# Editing a minibinder against a Bacillus 3D domain-containing protein

The target was a 3D domain-containing protein from Bacillus.

Target sequence: MKTGWVKDNDQWYYLDANNGGSMVTGWNRTDGKMNYFKDNGQWINTRELTVTATAYTNDPAENGYKPGQHVYTKMGDDLTANPNLKVIAVDPSVIPLGSKVYVEGYGIAEARDTGGAIKGNKIDVFIPSKQESSNWGRQTVKIYVLPKN

Starting minibinder: MTLKEELVATFKALAQVMVEIRNLGEASEENSNAHDRLRRRVGELLGALGPDVVEDEEVAEAIELWVEADRRNRERVARESQ

Structure prediction before any mutation:
Amino acid sequence: MKTGWVKDNDQWYYLDANNGGSMVTGWNRTDGKMNYFKDNGQWINTRELTVTATAYTNDPAENGYKPGQHVYTKMGDDLTANPNLKVIAVDPSVIPLGSKVYVEGYGIAEARDTGGAIKGNKIDVFIPSKQESSNWGRQTVKIYVLPKN
Amino acid sequence: MTLKEELVATFKALAQVMVEIRNLGEASEENSNAHDRLRRRVGELLGALGPDVVEDEEVAEAIELWVEADRRNRERVARESQ
Repeated sequence: MKTGWVKDNDQWYYLDANNGGSMVTGWNRTDGKMNYFKDNGQWINTRELTVTATAYTNDPAENGYKPGQHVYTKMGDDLTANPNLKVIAVDPSVIPLGSKVYVEGYGIAEARDTGGAIKGNKIDVFIPSKQESSNWGRQTVKIYVLPKN
Repeated sequence: MTLKEELVATFKALAQVMVEIRNLGEASEENSNAHDRLRRRVGELLGALGPDVVEDEEVAEAIELWVEADRRNRERVARESQ
């Protein structure tokens, strides 16, 4: 049996030569790119974008909230109560809200938020630590957007 | 200028950037970059001054300007998404 990319019934699969030819599932870096494979191994072509990425915290004052208020995403996630969520703010005309994504340097996330200054090929990644958010800074990264199935 | 005075000025500058974005109808690259720098600076100043600084009357007033400007711009964005 082949390893590497294999086409079967007009669908693509990837068999990992370094793991006995086992079928890859989920997000996987294959041939230098981040790819996605369904639970049945079927490859899903992702949309690759280059974006400017900044970071934001759940501090109310940073997000236009009054002191003591919880910070919510556009889709209603409570970032104060759930600081471990992996979410990003996007321009919905470029990356639809609800999109599952992989952000280089940040990881697997979901586009669930917006911001008044987030337009075009710009995103804002949620990092609840002020120190780590500051360390993220402002950088150009690749993002891989999984199309709606 | 003290760190508190800089924080007040930074919130006011954030409010002004949001007013400009609203007046233009969208964020320009320049306004987006300014927003990024100012918001990052707010985070740094709040970290240095501690969380109780938001109770200061001048700081609270500046926060209200920023909150209102952000709210108005969010309303514009929502209308334009329909």

All structures and outcomes here were predicted by computer, and none was measured in an experiment.

## Step 1: N33Y

N33Y was predicted to impair binding relative to the starting design, the first baseline. Asn33, on binder helix 2, had hydrogen-bonded to target Arg138, whereas the tyrosine variant could not be placed reliably. The ring may have been too bulky for this polar spot.

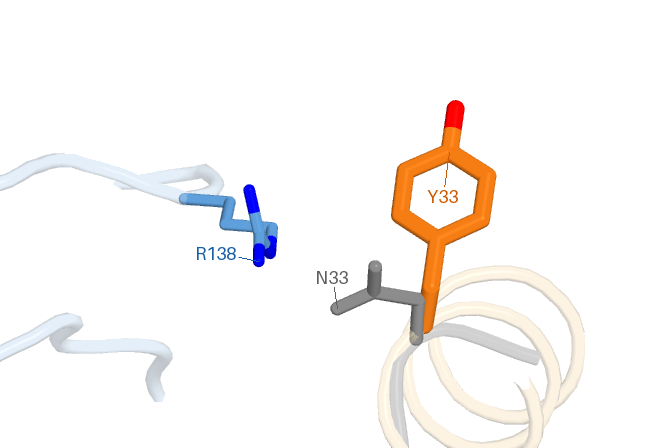
N33Y laid onto the earlier pose near target Arg138, with the old side chain gray, the new one orange and target residues blue. In every panel, a dashed line is a polar contact in that particular model; the description keeps to bonds found in a majority of the models.

## Step 2: W66Q

The prediction for W66Q was deleterious. On binder helix 4, Trp66 had rested against target Gly64 and hydrogen-bonded to the backbone of target Ala61. With glutamine, the docking became uncertain. Glutamine can also donate a hydrogen bond, so the broad indole surface was probably what was missed.

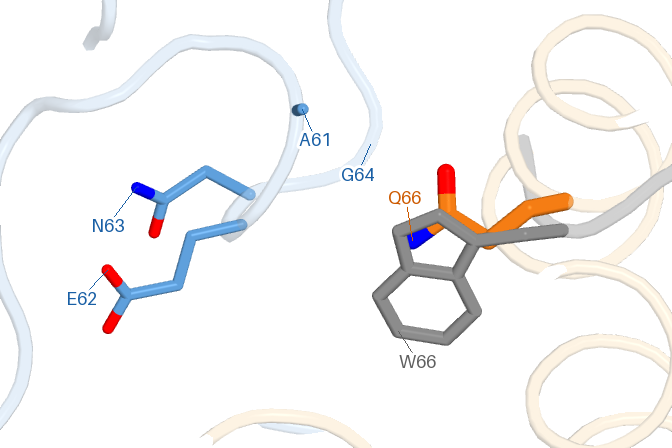
W66Q beside target Ala61, Glu62, Asn63 and Gly64.

## Step 3: E64H

E64H was predicted to be neutral and was not kept. Glu64, on binder helix 4, had formed a salt bridge with target Lys66, while histidine found no lasting partner. Either that bridge mattered little, or other shifts offset its loss, such as a new hydrogen bond from binder Arg39 to the backbone of target Ala55.

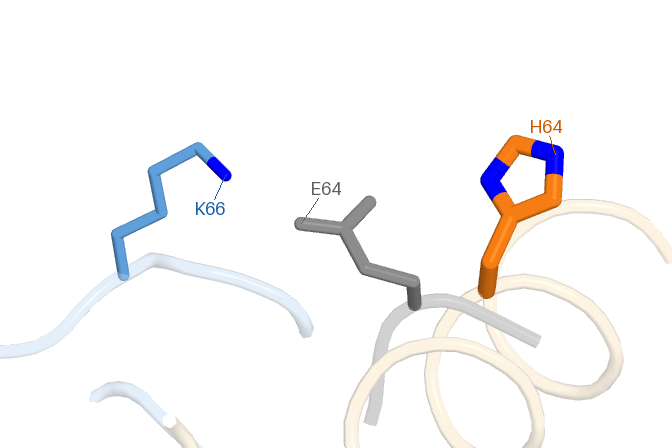
E64H next to target Lys66.

## Step 4: W66Y

W66Y was expected to impair binding. Tryptophan's contacts with target Ala61 and Gly64 gave way to a poorly defined complex. Since neither glutamine nor an aromatic tyrosine could stand in, the site seemed to prefer the indole's particular size and shape.

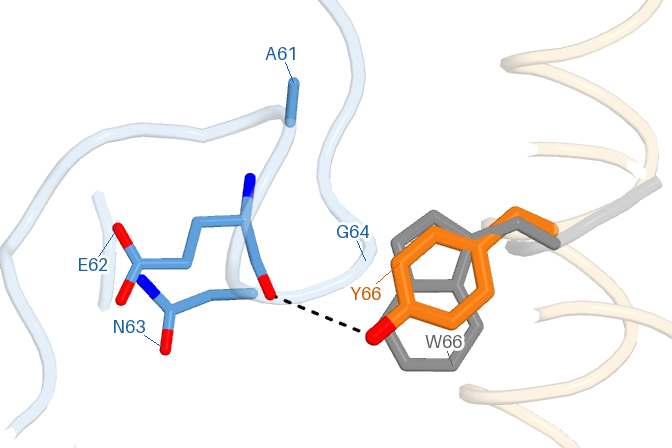
W66Y alongside target Ala61 through Gly64.

## Step 5: N33D+R74K

Together, N33D+R74K were predicted to improve binding, and both entered the baseline. Binder Asp33 turned asparagine's hydrogen bond with target Arg138 into a salt bridge, adding a complementary charge without tyrosine's bulk. On binder helix 4, Arg74 had only grazed target Asn63, whereas Lys74 hydrogen-bonded to its backbone. Either edit, or both, could have supplied the gain.

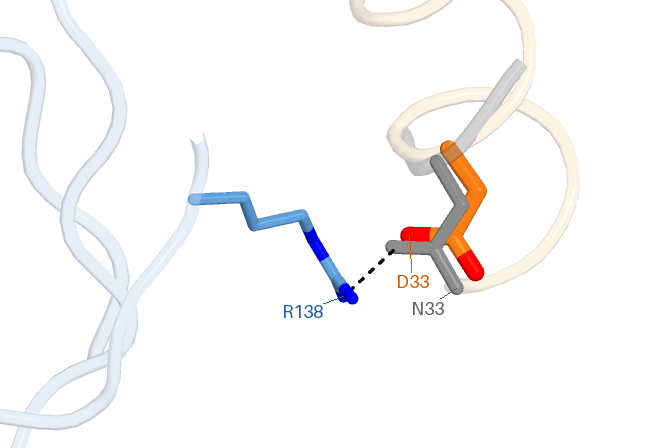
N33D with target Arg138.

## Step 6: H35Q+R39Q

H35Q+R39Q was predicted to be deleterious. On binder helix 2, His35 had lain against target Ala117, and Arg39 had touched target Glu62 while pairing with target Asp124. The variant docked differently, with Gln35 hydrogen-bonding to target Gln69 and Gln39 leaning on target Tyr72. Removing a positive charge from an acidic patch was a plausible cause, though neither edit was tested alone.

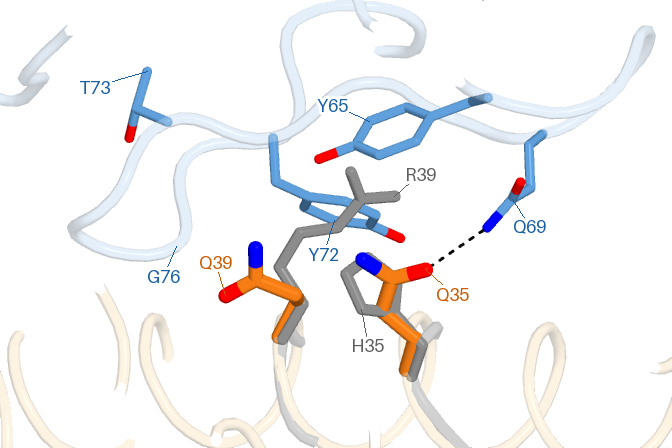
H35Q+R39Q near target Tyr65, Gln69 and Tyr72, with the old binder laid onto the new pose.

## Step 7: I21V+D36P

Predicted binding was severely impaired by I21V+D36P, and no dependable arrangement emerged. Ile21, on binder helix 1, had covered target Gly116 and Ala117, while Asp36, on helix 2, had salt-bridged target Lys122 and Arg138. Proline removes that charge and tends to break helices, making it the likelier culprit, but the shorter valine may have contributed.

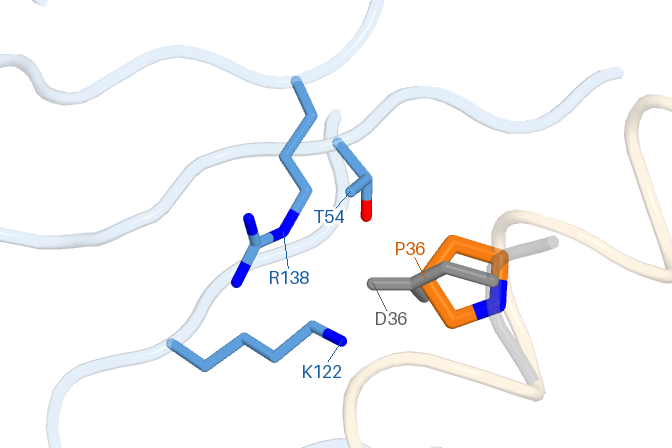
D36P overlaid on the earlier pose, with target Thr54, Lys122 and Arg138.

## Step 8: D70N

D70N came out as strongly deleterious in the prediction. Asp70, on binder helix 4, had sat against target Gly64, and asparagine left the binder's position unresolved. The two side chains are similar in size, which hinted at a role for charge, but this modest contact did not explain so large a loss.

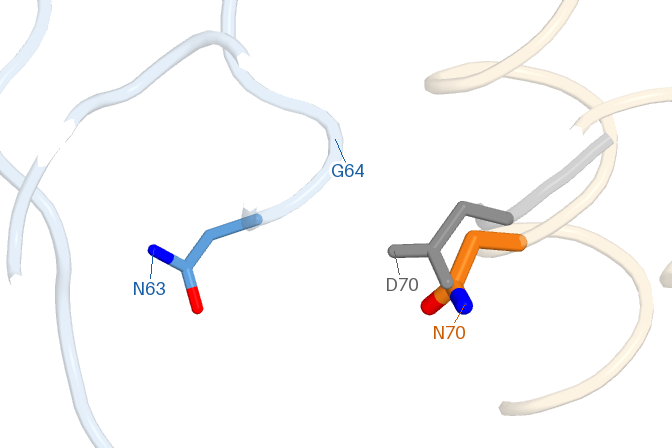
D70N superimposed on the earlier pose beside target Asn63 and Gly64.

## Step 9: E26D+S32E

E26D+S32E was predicted to impair binding greatly. Glu26, in a binder loop, had touched target Lys119, and Ser32, on helix 2, had hydrogen-bonded to the target at Lys122 and the Ala117 backbone. The variant had no convincing fit. Glutamate was perhaps too long for serine's niche, although shortening residue 26 could also have mattered.

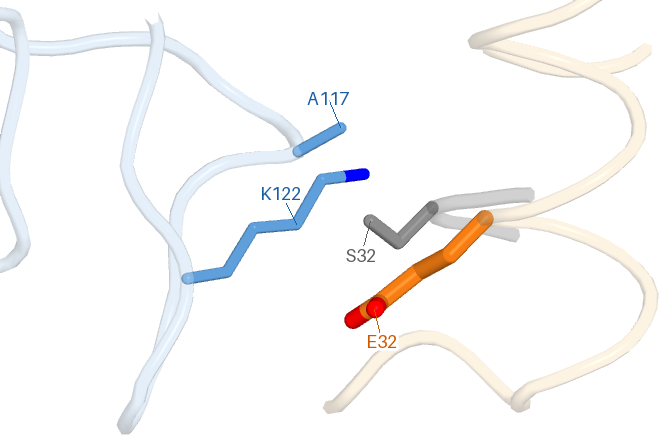
S32E near target Ala117 and Lys122.

## Step 10: R22P+W66E

The computed effect of R22P+W66E was deleterious, and the binding mode became unclear. Binder Arg22 had no stable target partner, but proline there could have distorted helix 1. Replacing binder Trp66 again removed the ring that met target Ala61 and Gly64. The two effects could not be separated.

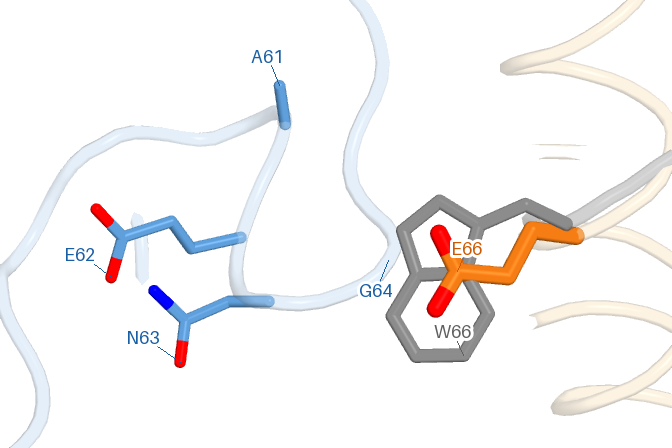
W66E laid onto the earlier pose by target Ala61 through Gly64.

## Step 11: G43E

G43E was predicted to be highly deleterious. Gly43, on binder helix 2, had made only glancing contact with target Glu62 and Lys130, and the glutamate variant found no clear seat. A long acidic side chain may have crowded this gap or repelled target Glu62.

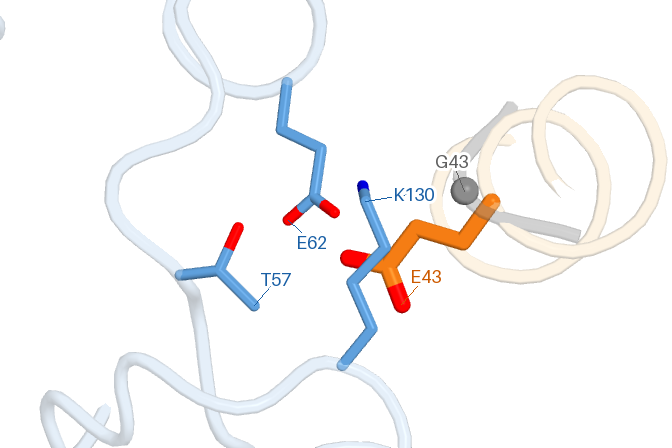
G43E overlaid on the earlier pose among target Thr57, Glu62 and Lys130.

## Step 12: I63L

I63L was predicted to be beneficial and joined the baseline. Ile63, on binder helix 4, had contacted target Pro67, and leucine kept that contact while also reaching target Ala61. Moving the side chain's branch outward probably suited this nonpolar patch. Among other shifts, binder Glu64 lost its salt bridge to target Lys66, again suggesting that it was dispensable.

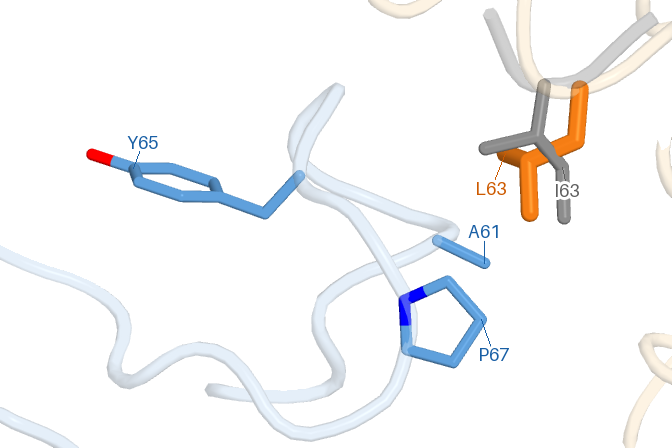
I63L with target Ala61, Tyr65 and Pro67.

## Step 13: D70T

D70T sharply impaired predicted binding. In this baseline, binder Asp70 had merely brushed target Asn63 and Gly64, yet threonine left no trustworthy placement. As with asparagine, the lost charge may have mattered, but the contacts offered no clear explanation.

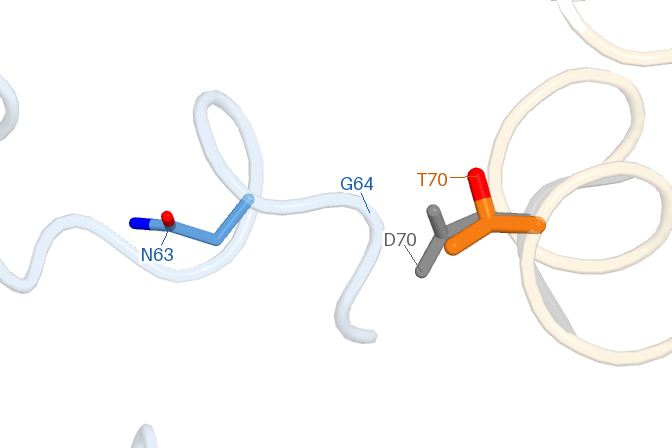
D70T laid onto the earlier pose near target Asn63 and Gly64.

## Step 14: D36E

D36E was computed to be deleterious. Binder Asp36 had nestled against target Thr54 and paired with target Lys122 and Arg138. With glutamate, the binder settled differently, and residue 36 only skimmed target His70 and Tyr72. The charge was unchanged, so the basic site apparently needed aspartate's shorter reach.

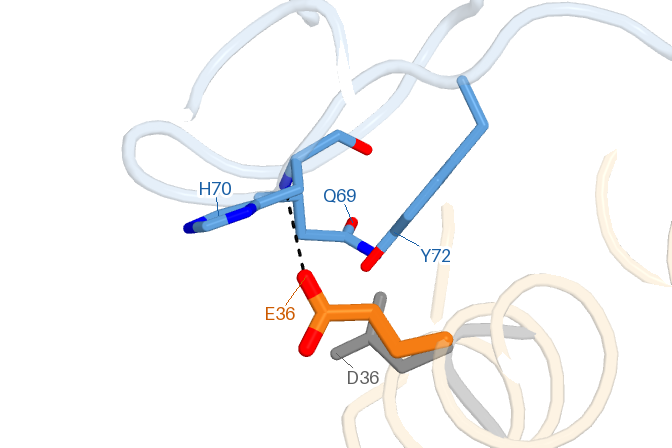
D36E by target Gln69, His70 and Tyr72, with the old binder superimposed on the new pose.

## Step 15: V67E

V67E was predicted to impair binding. Val67, on binder helix 4, had fitted against the target loop at Gly64, Tyr65 and Lys66. Glutamate instead hydrogen-bonded to target Thr114 in a rearranged complex. Burying a charge against that loop was probably less favorable than burying a compact hydrophobic group.

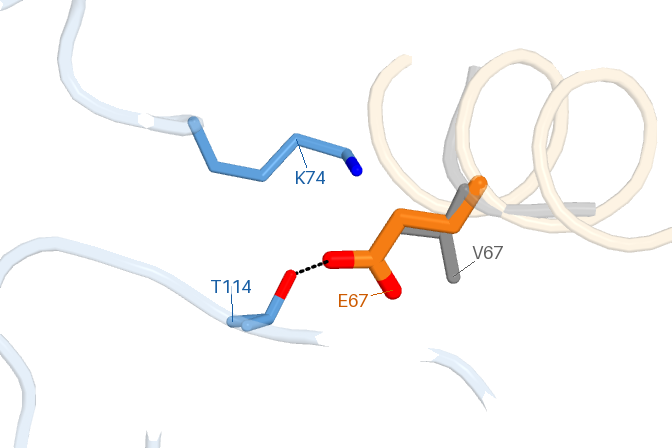
V67E near target Lys74 and Thr114, with the old binder laid onto the new pose.

## Step 16: R39Y+L63G

For R39Y+L63G, the prediction was strongly deleterious, with no well-defined complex. Tyrosine removed the charge that paired binder Arg39 with target Asp124, and glycine removed the side chain covering target Ala61 and Pro67. Helices 2 and 4 may both have lost their grip, though each edit's share was unknown.

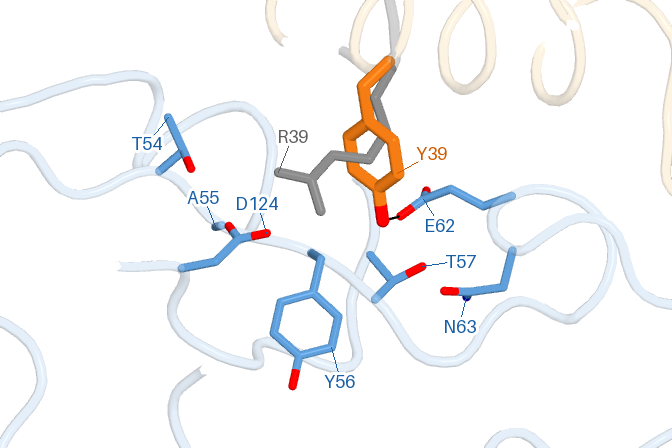
R39Y among target residues including Thr54, Tyr56, Glu62 and Asp124.

## Step 17: R40M

R40M was predicted to improve binding greatly and was kept. Arg40, on binder helix 2, had scarcely reached target Gly137 and Arg138, whereas methionine packed against both. A flexible, neutral side chain likely avoided repulsion from the target's arginine while adding nonpolar contact.

Other contacts shifted too. Binder Asp36 gained packing against target Arg138, and binder Leu46 met target Ala61, which lost its contact with binder Phe11 and its hydrogen bond from binder Trp66.

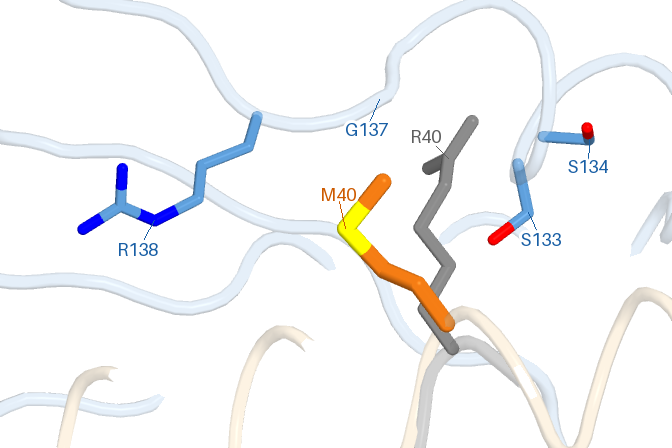
R40M beside target Ser133, Ser134, Gly137 and Arg138.

## The final design

The best design carried N33D+R40M+I63L+R74K and was predicted to bind far better than the start.

Final sequence: MTLKEELVATFKALAQVMVEIRNLGEASEENSDAHDRLRMRVGELLGALGPDVVEDEEVAEALELWVEADRRNKERVARESQ

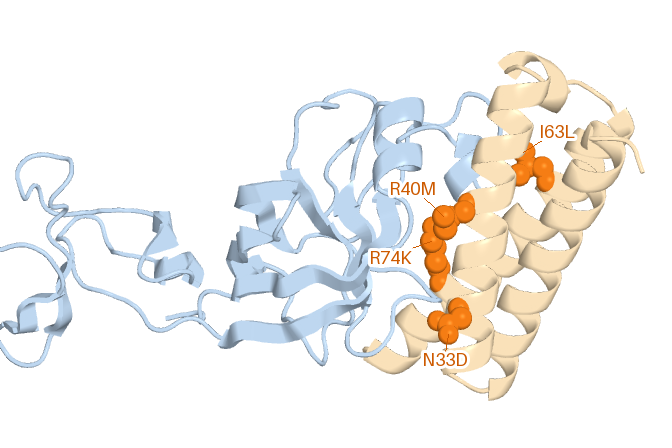
The final complex, with the target pale blue, the binder pale orange and side chains that differ from the start as orange spheres.

## What this target wanted from a binder

Along binder helix 2, the predictions favored matching both charge and length. Short acids at positions 33 and 36 faced target Lys122 and Arg138, arginine at 39 paired with target Asp124, and neutral methionine at 40 lay against target Gly137 and Arg138. Small residues appeared to suit positions 32 and 43, with serine at 32 supplying hydrogen bonds. Binder Ile21 and His35 covered target Ala117.

Along helix 4, they favored close hydrophobic packing against the target stretch from Ala61 to Pro67, using leucine at 63, tryptophan at 66 and valine at 67. They also favored keeping binder Asp70, for unclear reasons, while the salt bridge from position 64 appeared optional.

The predictions argued against replacing that tryptophan, placing glutamate at 36, 43 or 67, putting a bulky ring at 33, or facing target Arg138 with another arginine. Prolines within helices also looked risky, although they were only tried alongside other edits.